The starting design is a nanobody (VHH) modelled against a DUF6968 domain-containing protein from Leptospira, whose sequence here may be a single domain. It sits with CDR2 on a largely hydrophobic surface and CDR3 alongside the target's N-terminus.

Target: MIEKQFKLGTVIAERELFFQSKNKKQKIIVKIGKPKYLQKPDDCWYCPIQITGIGSQKIRAVYGVDSMQSLQLAIKMIIIDLSHFQKTQPGKLTWLGQERKVISKIFLVSNATL

Starting nanobody: QVQLQESGGGLVQPGGSLRLSCAASGTIFRLNMVGWYRQAPGKERELVASIFFSFFEIYAESVEGRFTISRDNVKNTLYLQMNSLKPEDTAMYYCRDVSKDSWGQGTQVTVSS

In silico complex, binder last:
């Protein structure tokens, strides 16, 4: 079985995080690439993502019905992956020098009055 | 690696119903996009219905209101419920994880009197 290979392409967003374990500080880079159209028969969009510093570091595609949804679901996948890593590894995930226990809060805006 | 196997095709009269199944060798709940596709003789494959994670479904215009895609995470099975079948629905039907560059054998649906 042959799996599709994806390129990150133009990076449209990225974030640097750190994972602090007992005796190590590990850099994590999250990158989101520009959504791309996937022609028929699939007729959908995909948003390439890459998370380095944990896991396989492979570029993955997150699919959506349009470019907007593919980006939204890409952020959801990043949250899922980072939350799983945080829950299964001893240590603290930090962003901007502070521990971030609820990953969705640093990727999503909720209850916004703006 | 998840492998998907189609079943449930057959011969049915116009106006009838049929439910296709897509059994997975592993968990389908984690697949970002899984879809049902069809190919009629002499035509290109087309997307019939797709599901994005467990919460968003979209349908081809020709089947909207008549077909329903669904997932059963306990049985690791994807379904396509086909109601009000028409002769133009006759085709080989495939379920596929969109991240794969391969197709299964498919299951034949034939709608005729």
């Amino acid at each position: 079985m042959i799996e599709k290979q994806f390129k990150l392409g133009t990076v449209i967003a990225e974030r640097e995080l750190f994972f602090q374990s007992k005796n190590k500080k590990q850099k994590i880079i999250v990158k989101i690439g520009k959504p791309k159209y996937l022609q028929k028969p699939d007729d959908c969009w995909y948003c390439p993502i890459q998370i380095t510093g944990i896991g396989s570091q492979k570029i993955r595609a997150v699919y959506g019905v349009d470019s907007m949804q593919s980006l939204q679901l890409a952020i959801k996948m990043i949250i899922i992956d980072l939350s799983h890593f945080q829950k299964t590894q001893p240590g603290k995930l930090t962003w901007l020098g502070q521990e971030r226990k609820v990953i969705s809060k640093i990727f999503l805006v909720s209850n916004a009055t703006l | 690696q998840v492998q998907l196997q189609e079943s449930g095709g057959g011969l049915v009269q116009p106006g009838g119903s049929l439910r296709l199944s897509c059994a997975a060798s592993g968990t389908i709940f984690r697949l970002n996009m899984v879809g049902w596709y069809r190919q009629a003789p002499g035509k290109e494959r087309e997307l019939v219905a797709s599901i994005f994670f467990s919460f968003f479904e979209i349908y081809a215009e020709s089947v909207e209101g008549r077909f329903t895609i669904s997932r059963d995470n306990v049985k690791n099975t994807l379904y396509l419920q086909m109601n009000s079948l028409k002769p133009e629905d006759t085709a080989m039907y495939y379920c596929r994880d969109v991240s794969k560059d391969s197709w299964g054998q498919g299951t034949q649906v034939t709608v005729s009197s």

The structures are computed, so every effect on binding described here is a prediction, not a measurement. Numbering is sequential along each chain rather than by an antibody scheme, and all mutations are in the binder.

In CDR1, N32 and M33 meet target Y63. The CDR2 residues F52, F56 and I58 gather around target V65, while F53 and F55 rest on helical target L73. Framework Y37 and CDR3 R96 engage target D42, and V98 through D101 run along target residues 1 to 4. This design is the first parent, and each design is compared with the parent it is made from.

The first design combines F52Y and S99L. F52 lies against target Y63, G64 and V65, and S99 forms a backbone hydrogen bond with target K4. The pair is predicted to be highly damaging. No reliable binding pose emerges. The added hydroxyl may fit poorly against the target, but the leucine could also be responsible.

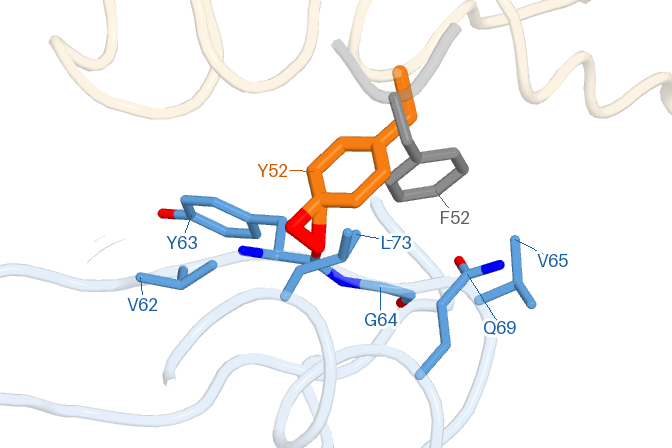
F52Y near target Y63, G64 and V65, with the old side chain gray, the new one orange and target residues blue. Only one of the repeated predictions is pictured each time, with dashes for its possible hydrogen bonds; the description keeps to bonds found in a majority of the models.

S102D changes a CDR3 serine that only grazes target M1. It is predicted to be tolerated, with little change, and is not kept. The aspartate brushes target I2, and binder K100 loses its packing on target M1, suggesting that this edge of the interface contributes little.

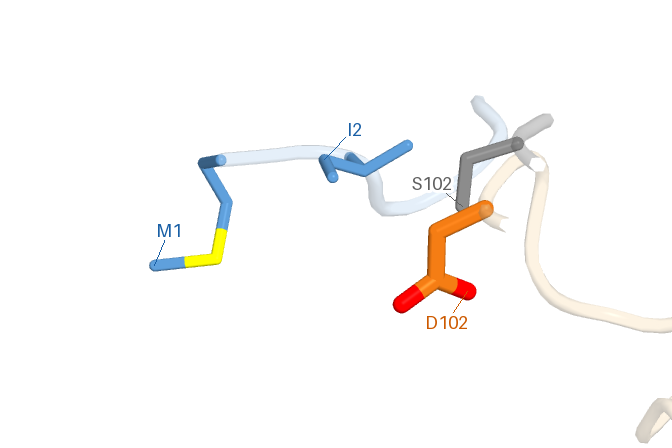
S102D with target M1 and I2.

F52H replaces the ring lying on target Y63, G64 and V65 with a smaller, more polar one. This is expected to hurt binding. The model cannot place the binder with confidence, possibly because histidine is harder to bury on this surface and covers less of it.

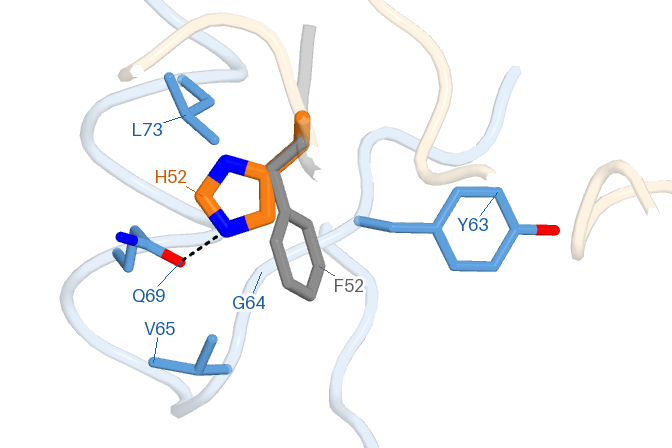
F52H with target Y63, G64, V65, Q69 and L73.

I58R alters a CDR2 residue that packs against target V65. The mutation is expected to help, and this design becomes the parent. Arginine keeps the V65 contact and adds hydrogen bonds to the backbone of target D42 and D43. Its long aliphatic stem probably stands in for isoleucine while the guanidinium reaches backbone oxygens in an acidic stretch.

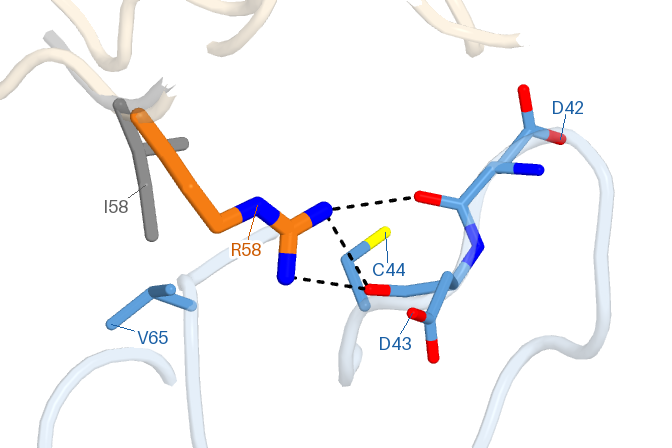
I58R with target D42, D43, C44 and V65.

The next design pairs R58L with R96L. R58 holds the backbone bonds just described, and R96 forms a salt bridge with target D42 while lying near the like charge of target K4. A large loss of binding is predicted. No dependable pose is found, plausibly because neither leucine can make polar contacts with the acidic stretch.

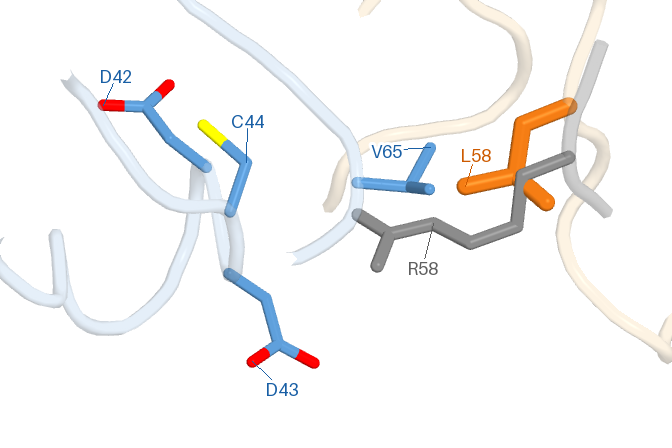
R58L with target D42, D43, C44 and V65.

F52Y returns with V98I. F52 covers target Y63 through V65, and V98 packs on target D42 and Y63, with a backbone hydrogen bond to target K4. Together they are expected to hurt severely. The complex has no trustworthy pose. Both mutations add bulk near target Y63, so crowding is possible, though neither is isolated.

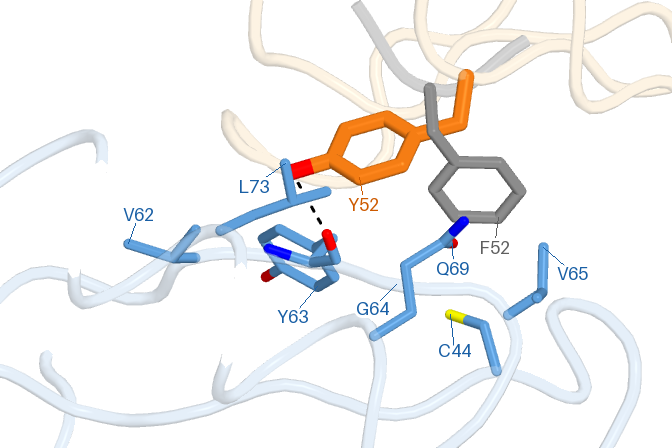
F52Y with target C44, V62, Y63, G64, V65, Q69 and L73.

N32K and F56K introduce two lysines. N32 packs on target V62 and Y63 and hydrogen-bonds to the Y63 backbone, while F56 touches target V65 and Q69. The combination is predicted to be damaging. Neither lysine makes a lasting contact, and binder F53 loses target L73. Flexible, charged side chains may be poor substitutes on this mostly nonpolar surface.

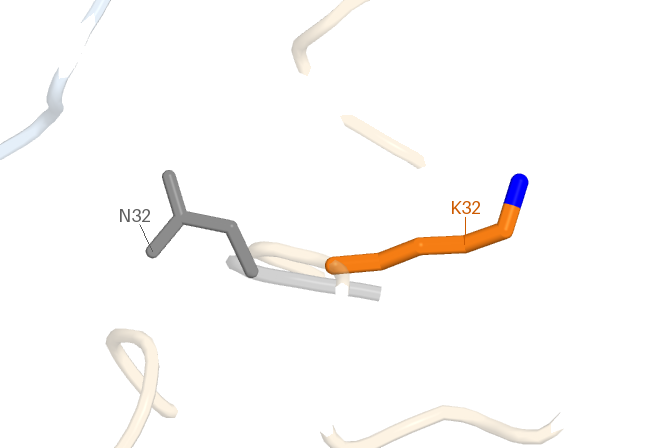
N32K, with the old binder laid onto the new pose and no target residue close enough to draw.

N32L and M33R change neighbors in CDR1, where N32 contacts target V62 and Y63 and M33 rests on target C44 and Y63. The predicted damage is large. The binder's placement becomes uncertain. Leucine lacks the asparagine's hydrogen-bonding group, and arginine brings charge to a nonpolar contact; either could contribute.

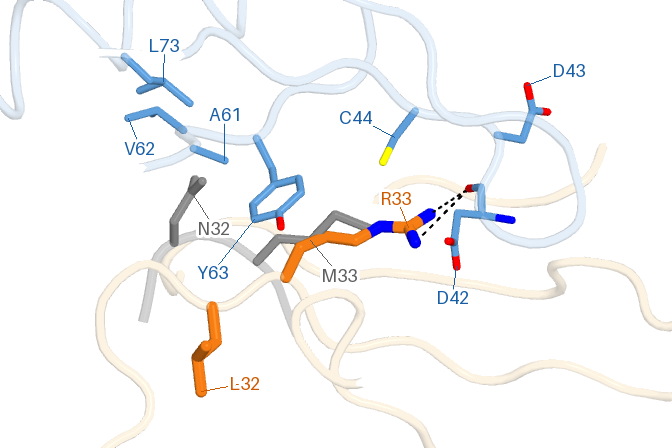
M33R and N32L near target C44, V62 and Y63.

F56P is combined with V98I, changing residues that pack on target V65 and Q69 and on target D42 and Y63, respectively. This design is expected to hurt binding badly. It yields no convincing pose. Proline removes an aromatic surface and may distort CDR2, although V98I, present in an earlier design with the same outcome, is also suspect.

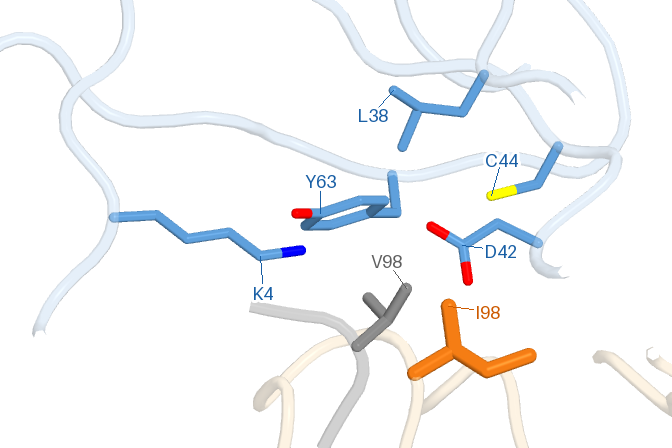
V98I with target K4, L38, D42, C44 and Y63.

L31Y in CDR1 and S54L in CDR2 replace residues with no steady hold on the target. The pair is predicted to be advantageous, and both mutations pass into the new parent. Y31 packs on target M77 and I80, and binder F53 also reaches I80. L54 makes no stable contact, and binder N32 loses its contacts with target V62 and Y63. Wider coverage of the hydrophobic helix face is the likely benefit, though an indirect effect of L54 cannot be excluded.

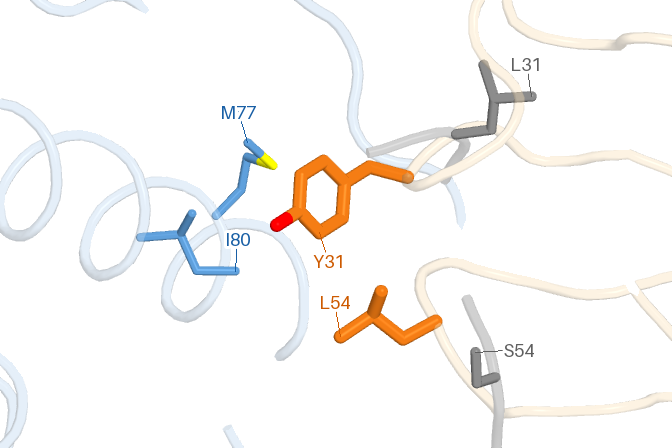
L31Y and S54L with target M77 and I80.

R58P and R96V remove the arginines that bond to the target D42–D43 backbone and pair with the D42 side chain, respectively. They are predicted to be very damaging. No credible pose remains. As with the leucines, lost polar contacts are a plausible cause, and proline may also disturb the binder's backbone.

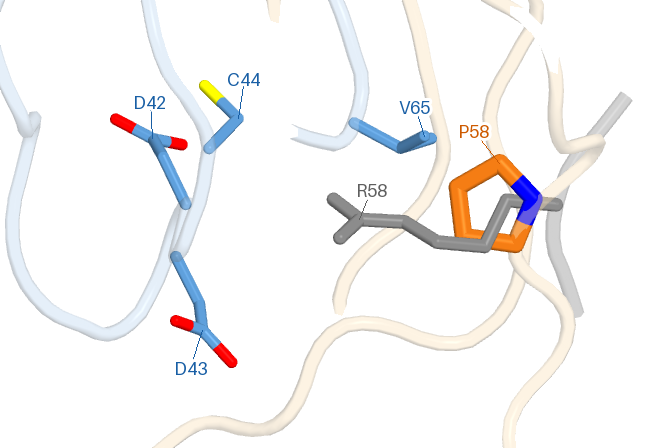
R58P with target D42, D43, C44 and V65, the variant laid onto the earlier design's pose.

F53L shrinks a side chain that spans target L73, K76, M77 and I80. On its own, it is expected to hurt. Leucine retains L73 and M77 but misses K76 and I80, suggesting that this helix face needs the breadth of a ring as well as hydrophobicity.

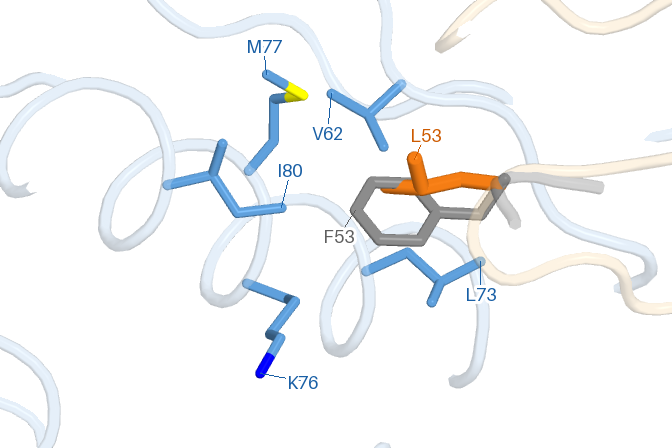
F53L with target V62, L73, K76, M77 and I80.

Y31I and V34M change the tyrosine on target M77 and I80 and a CDR1 valine without steady target contact. The prediction is that they hurt substantially. I31 touches target L73 and M77, while M34 stays out of contact. Binder Y37 loses its packing on target P41 and D42, F53 loses target M77, and R96 comes near the like charge of target K4. These scattered changes suggest a shifted pose, which either mutation could cause.

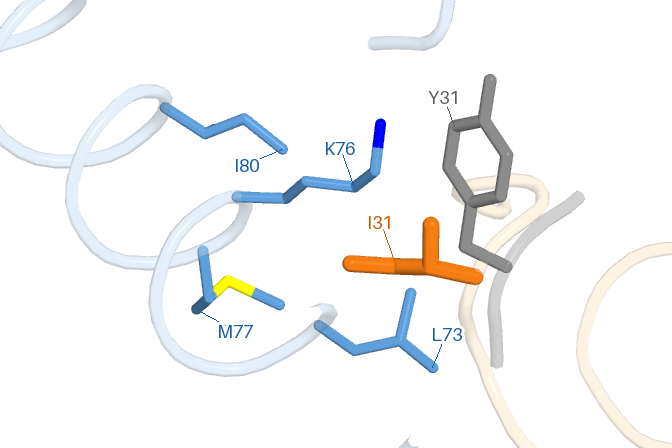
Y31I with target L73, K76, M77 and I80, the old binder laid onto the new pose.

Y31V is paired with S99G. Y31 covers target M77 and I80, whereas S99 now only skims target F6 and Y63. This design is predicted to be strongly damaging. V31 makes no steady contact, G99 brushes target E3, K4 and Y63, and binder Y37 stops packing on target D42. Binder N32 regains target V62 and the Y63 backbone, and Q1 reaches target M1, evidently without compensating. Valine is probably too short for the helix, and glycine may loosen CDR3.

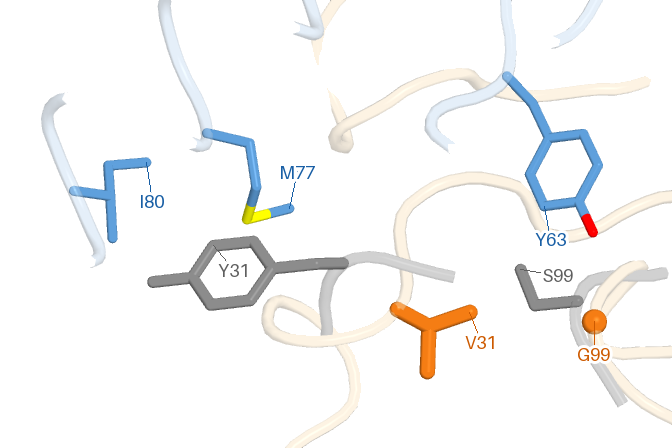
S99G and Y31V with target Y63, M77 and I80.

M33I and R58H alter the methionine on target C44 and Y63 and the arginine bonded to the target D42–D43 backbone. Binding is expected to suffer greatly. The model settles on no reliable pose. Histidine lacks arginine's reach, and branched isoleucine may fit less well than flexible methionine, but their effects cannot be separated.

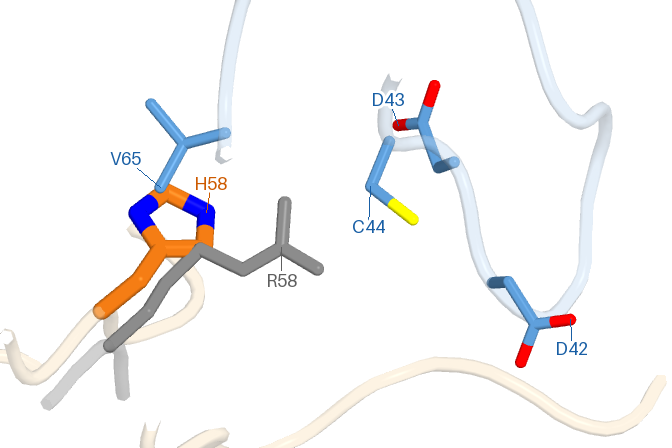
R58H with target D42, D43, C44 and V65.

R58Y changes only the arginine that links target V65 with the D42–D43 backbone. It is predicted to be severely damaging. Tyrosine still packs on V65 but forms neither backbone bond. Like the earlier comparison with isoleucine, this points to the guanidinium's hydrogen bonds and charge as the position's main value.

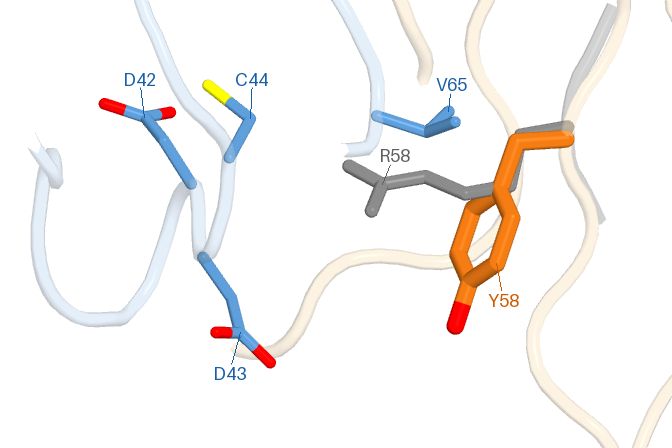
R58Y with target D42, D43, C44 and V65.

K100T replaces a CDR3 lysine that has no persistent target contact in this parent. The change is predicted to be roughly neutral, and the parent is retained. Threonine just brushes target I2, consistent with a peripheral position.

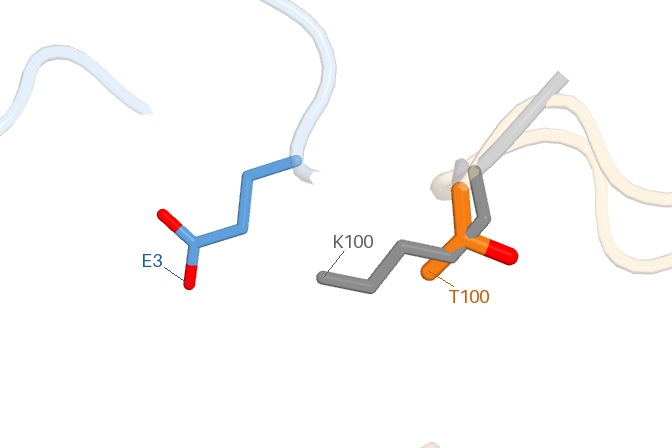
K100T with target E3.

R30S and S99N change a CDR1 arginine with no steady contact and the serine that skims target F6 and Y63. They are expected to help, and both enter the parent. N99 packs against target Y63, while S30 remains out of contact. The larger amide may fill space beside that ring, although removing the arginine could also matter.

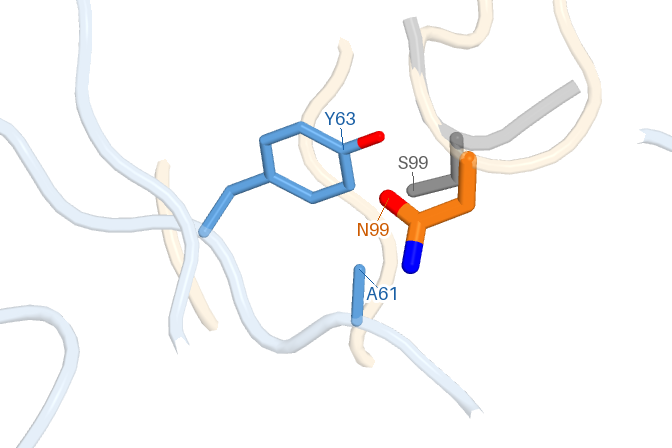
S99N with target A61 and Y63.

F52V and R58E replace the ring on target C44, Y63, G64 and V65 and the arginine bonded to target D42 and D43. The pair is predicted to be highly damaging. V52 makes only glancing contacts, and E58 keeps target V65 but loses the hydrogen bonds. Binder N32 regains target V62 and Y63, while Y31, F53 and F56 lose target I80, V62 and V65, respectively. Valine likely leaves a gap, and glutamate may be repelled by the target's aspartates.

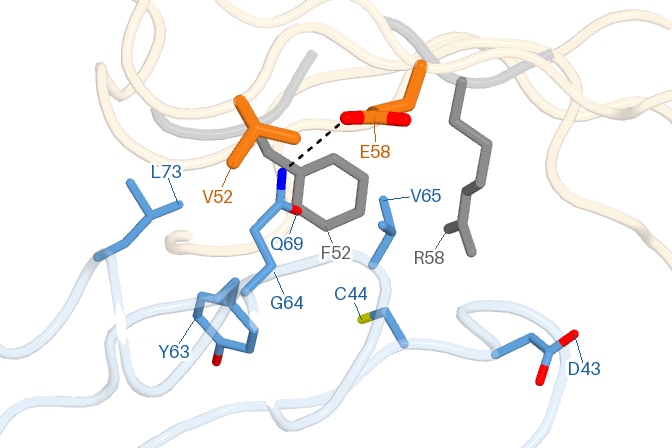
F52V and R58E near target D43, C44, Y63, G64 and V65.

The best design overall carries R30S, L31Y, S54L, I58R and S99N. It is predicted to bind far better than the starting design, although its modelled interface is only moderately confident.

Final nanobody: QVQLQESGGGLVQPGGSLRLSCAASGTIFSYNMVGWYRQAPGKERELVASIFFLFFERYAESVEGRFTISRDNVKNTLYLQMNSLKPEDTAMYYCRDVNKDSWGQGTQVTVSS

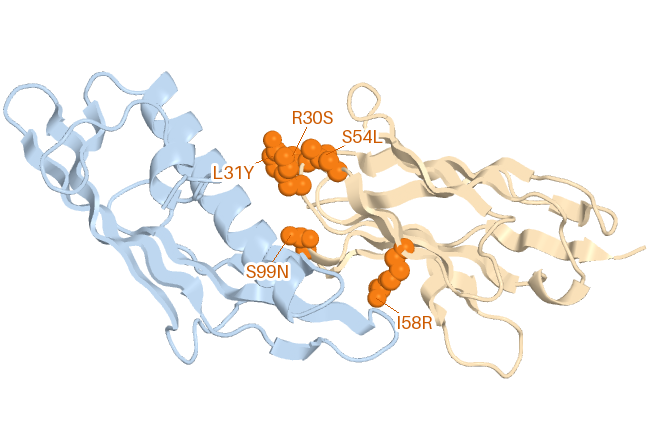
The final complex, with the target pale blue, the binder pale orange and side chains that differ from the start as orange spheres.

The predictions favor a binder that joins broad hydrophobic packing to polar contacts at target D42 and D43. There, binder R58 supplies backbone hydrogen bonds, R96 a salt bridge and Y37 a further hydrogen bond, with Y37 and W103 packing on neighboring target P41. Arginine at 58 has direct support, whereas R96 is only changed alongside it.

On the target surface formed by C44 and Y63 through V65, the predictions favor phenylalanine at binder position 52, surrounded by M33, F56, V98 and N99, whose individual contributions are untested. The helix face from target L73 to I80 appears to suit large aromatic side chains, with phenylalanine at 53 and, less certainly, tyrosine at 31. Binder positions 100 and 102 tolerate the substitutions tried. The changes to avoid are smaller or more polar residues at 52, smaller ones at 31 and 53, charge in place of the nonpolar contacts, and loss of the arginines facing the acidic stretch.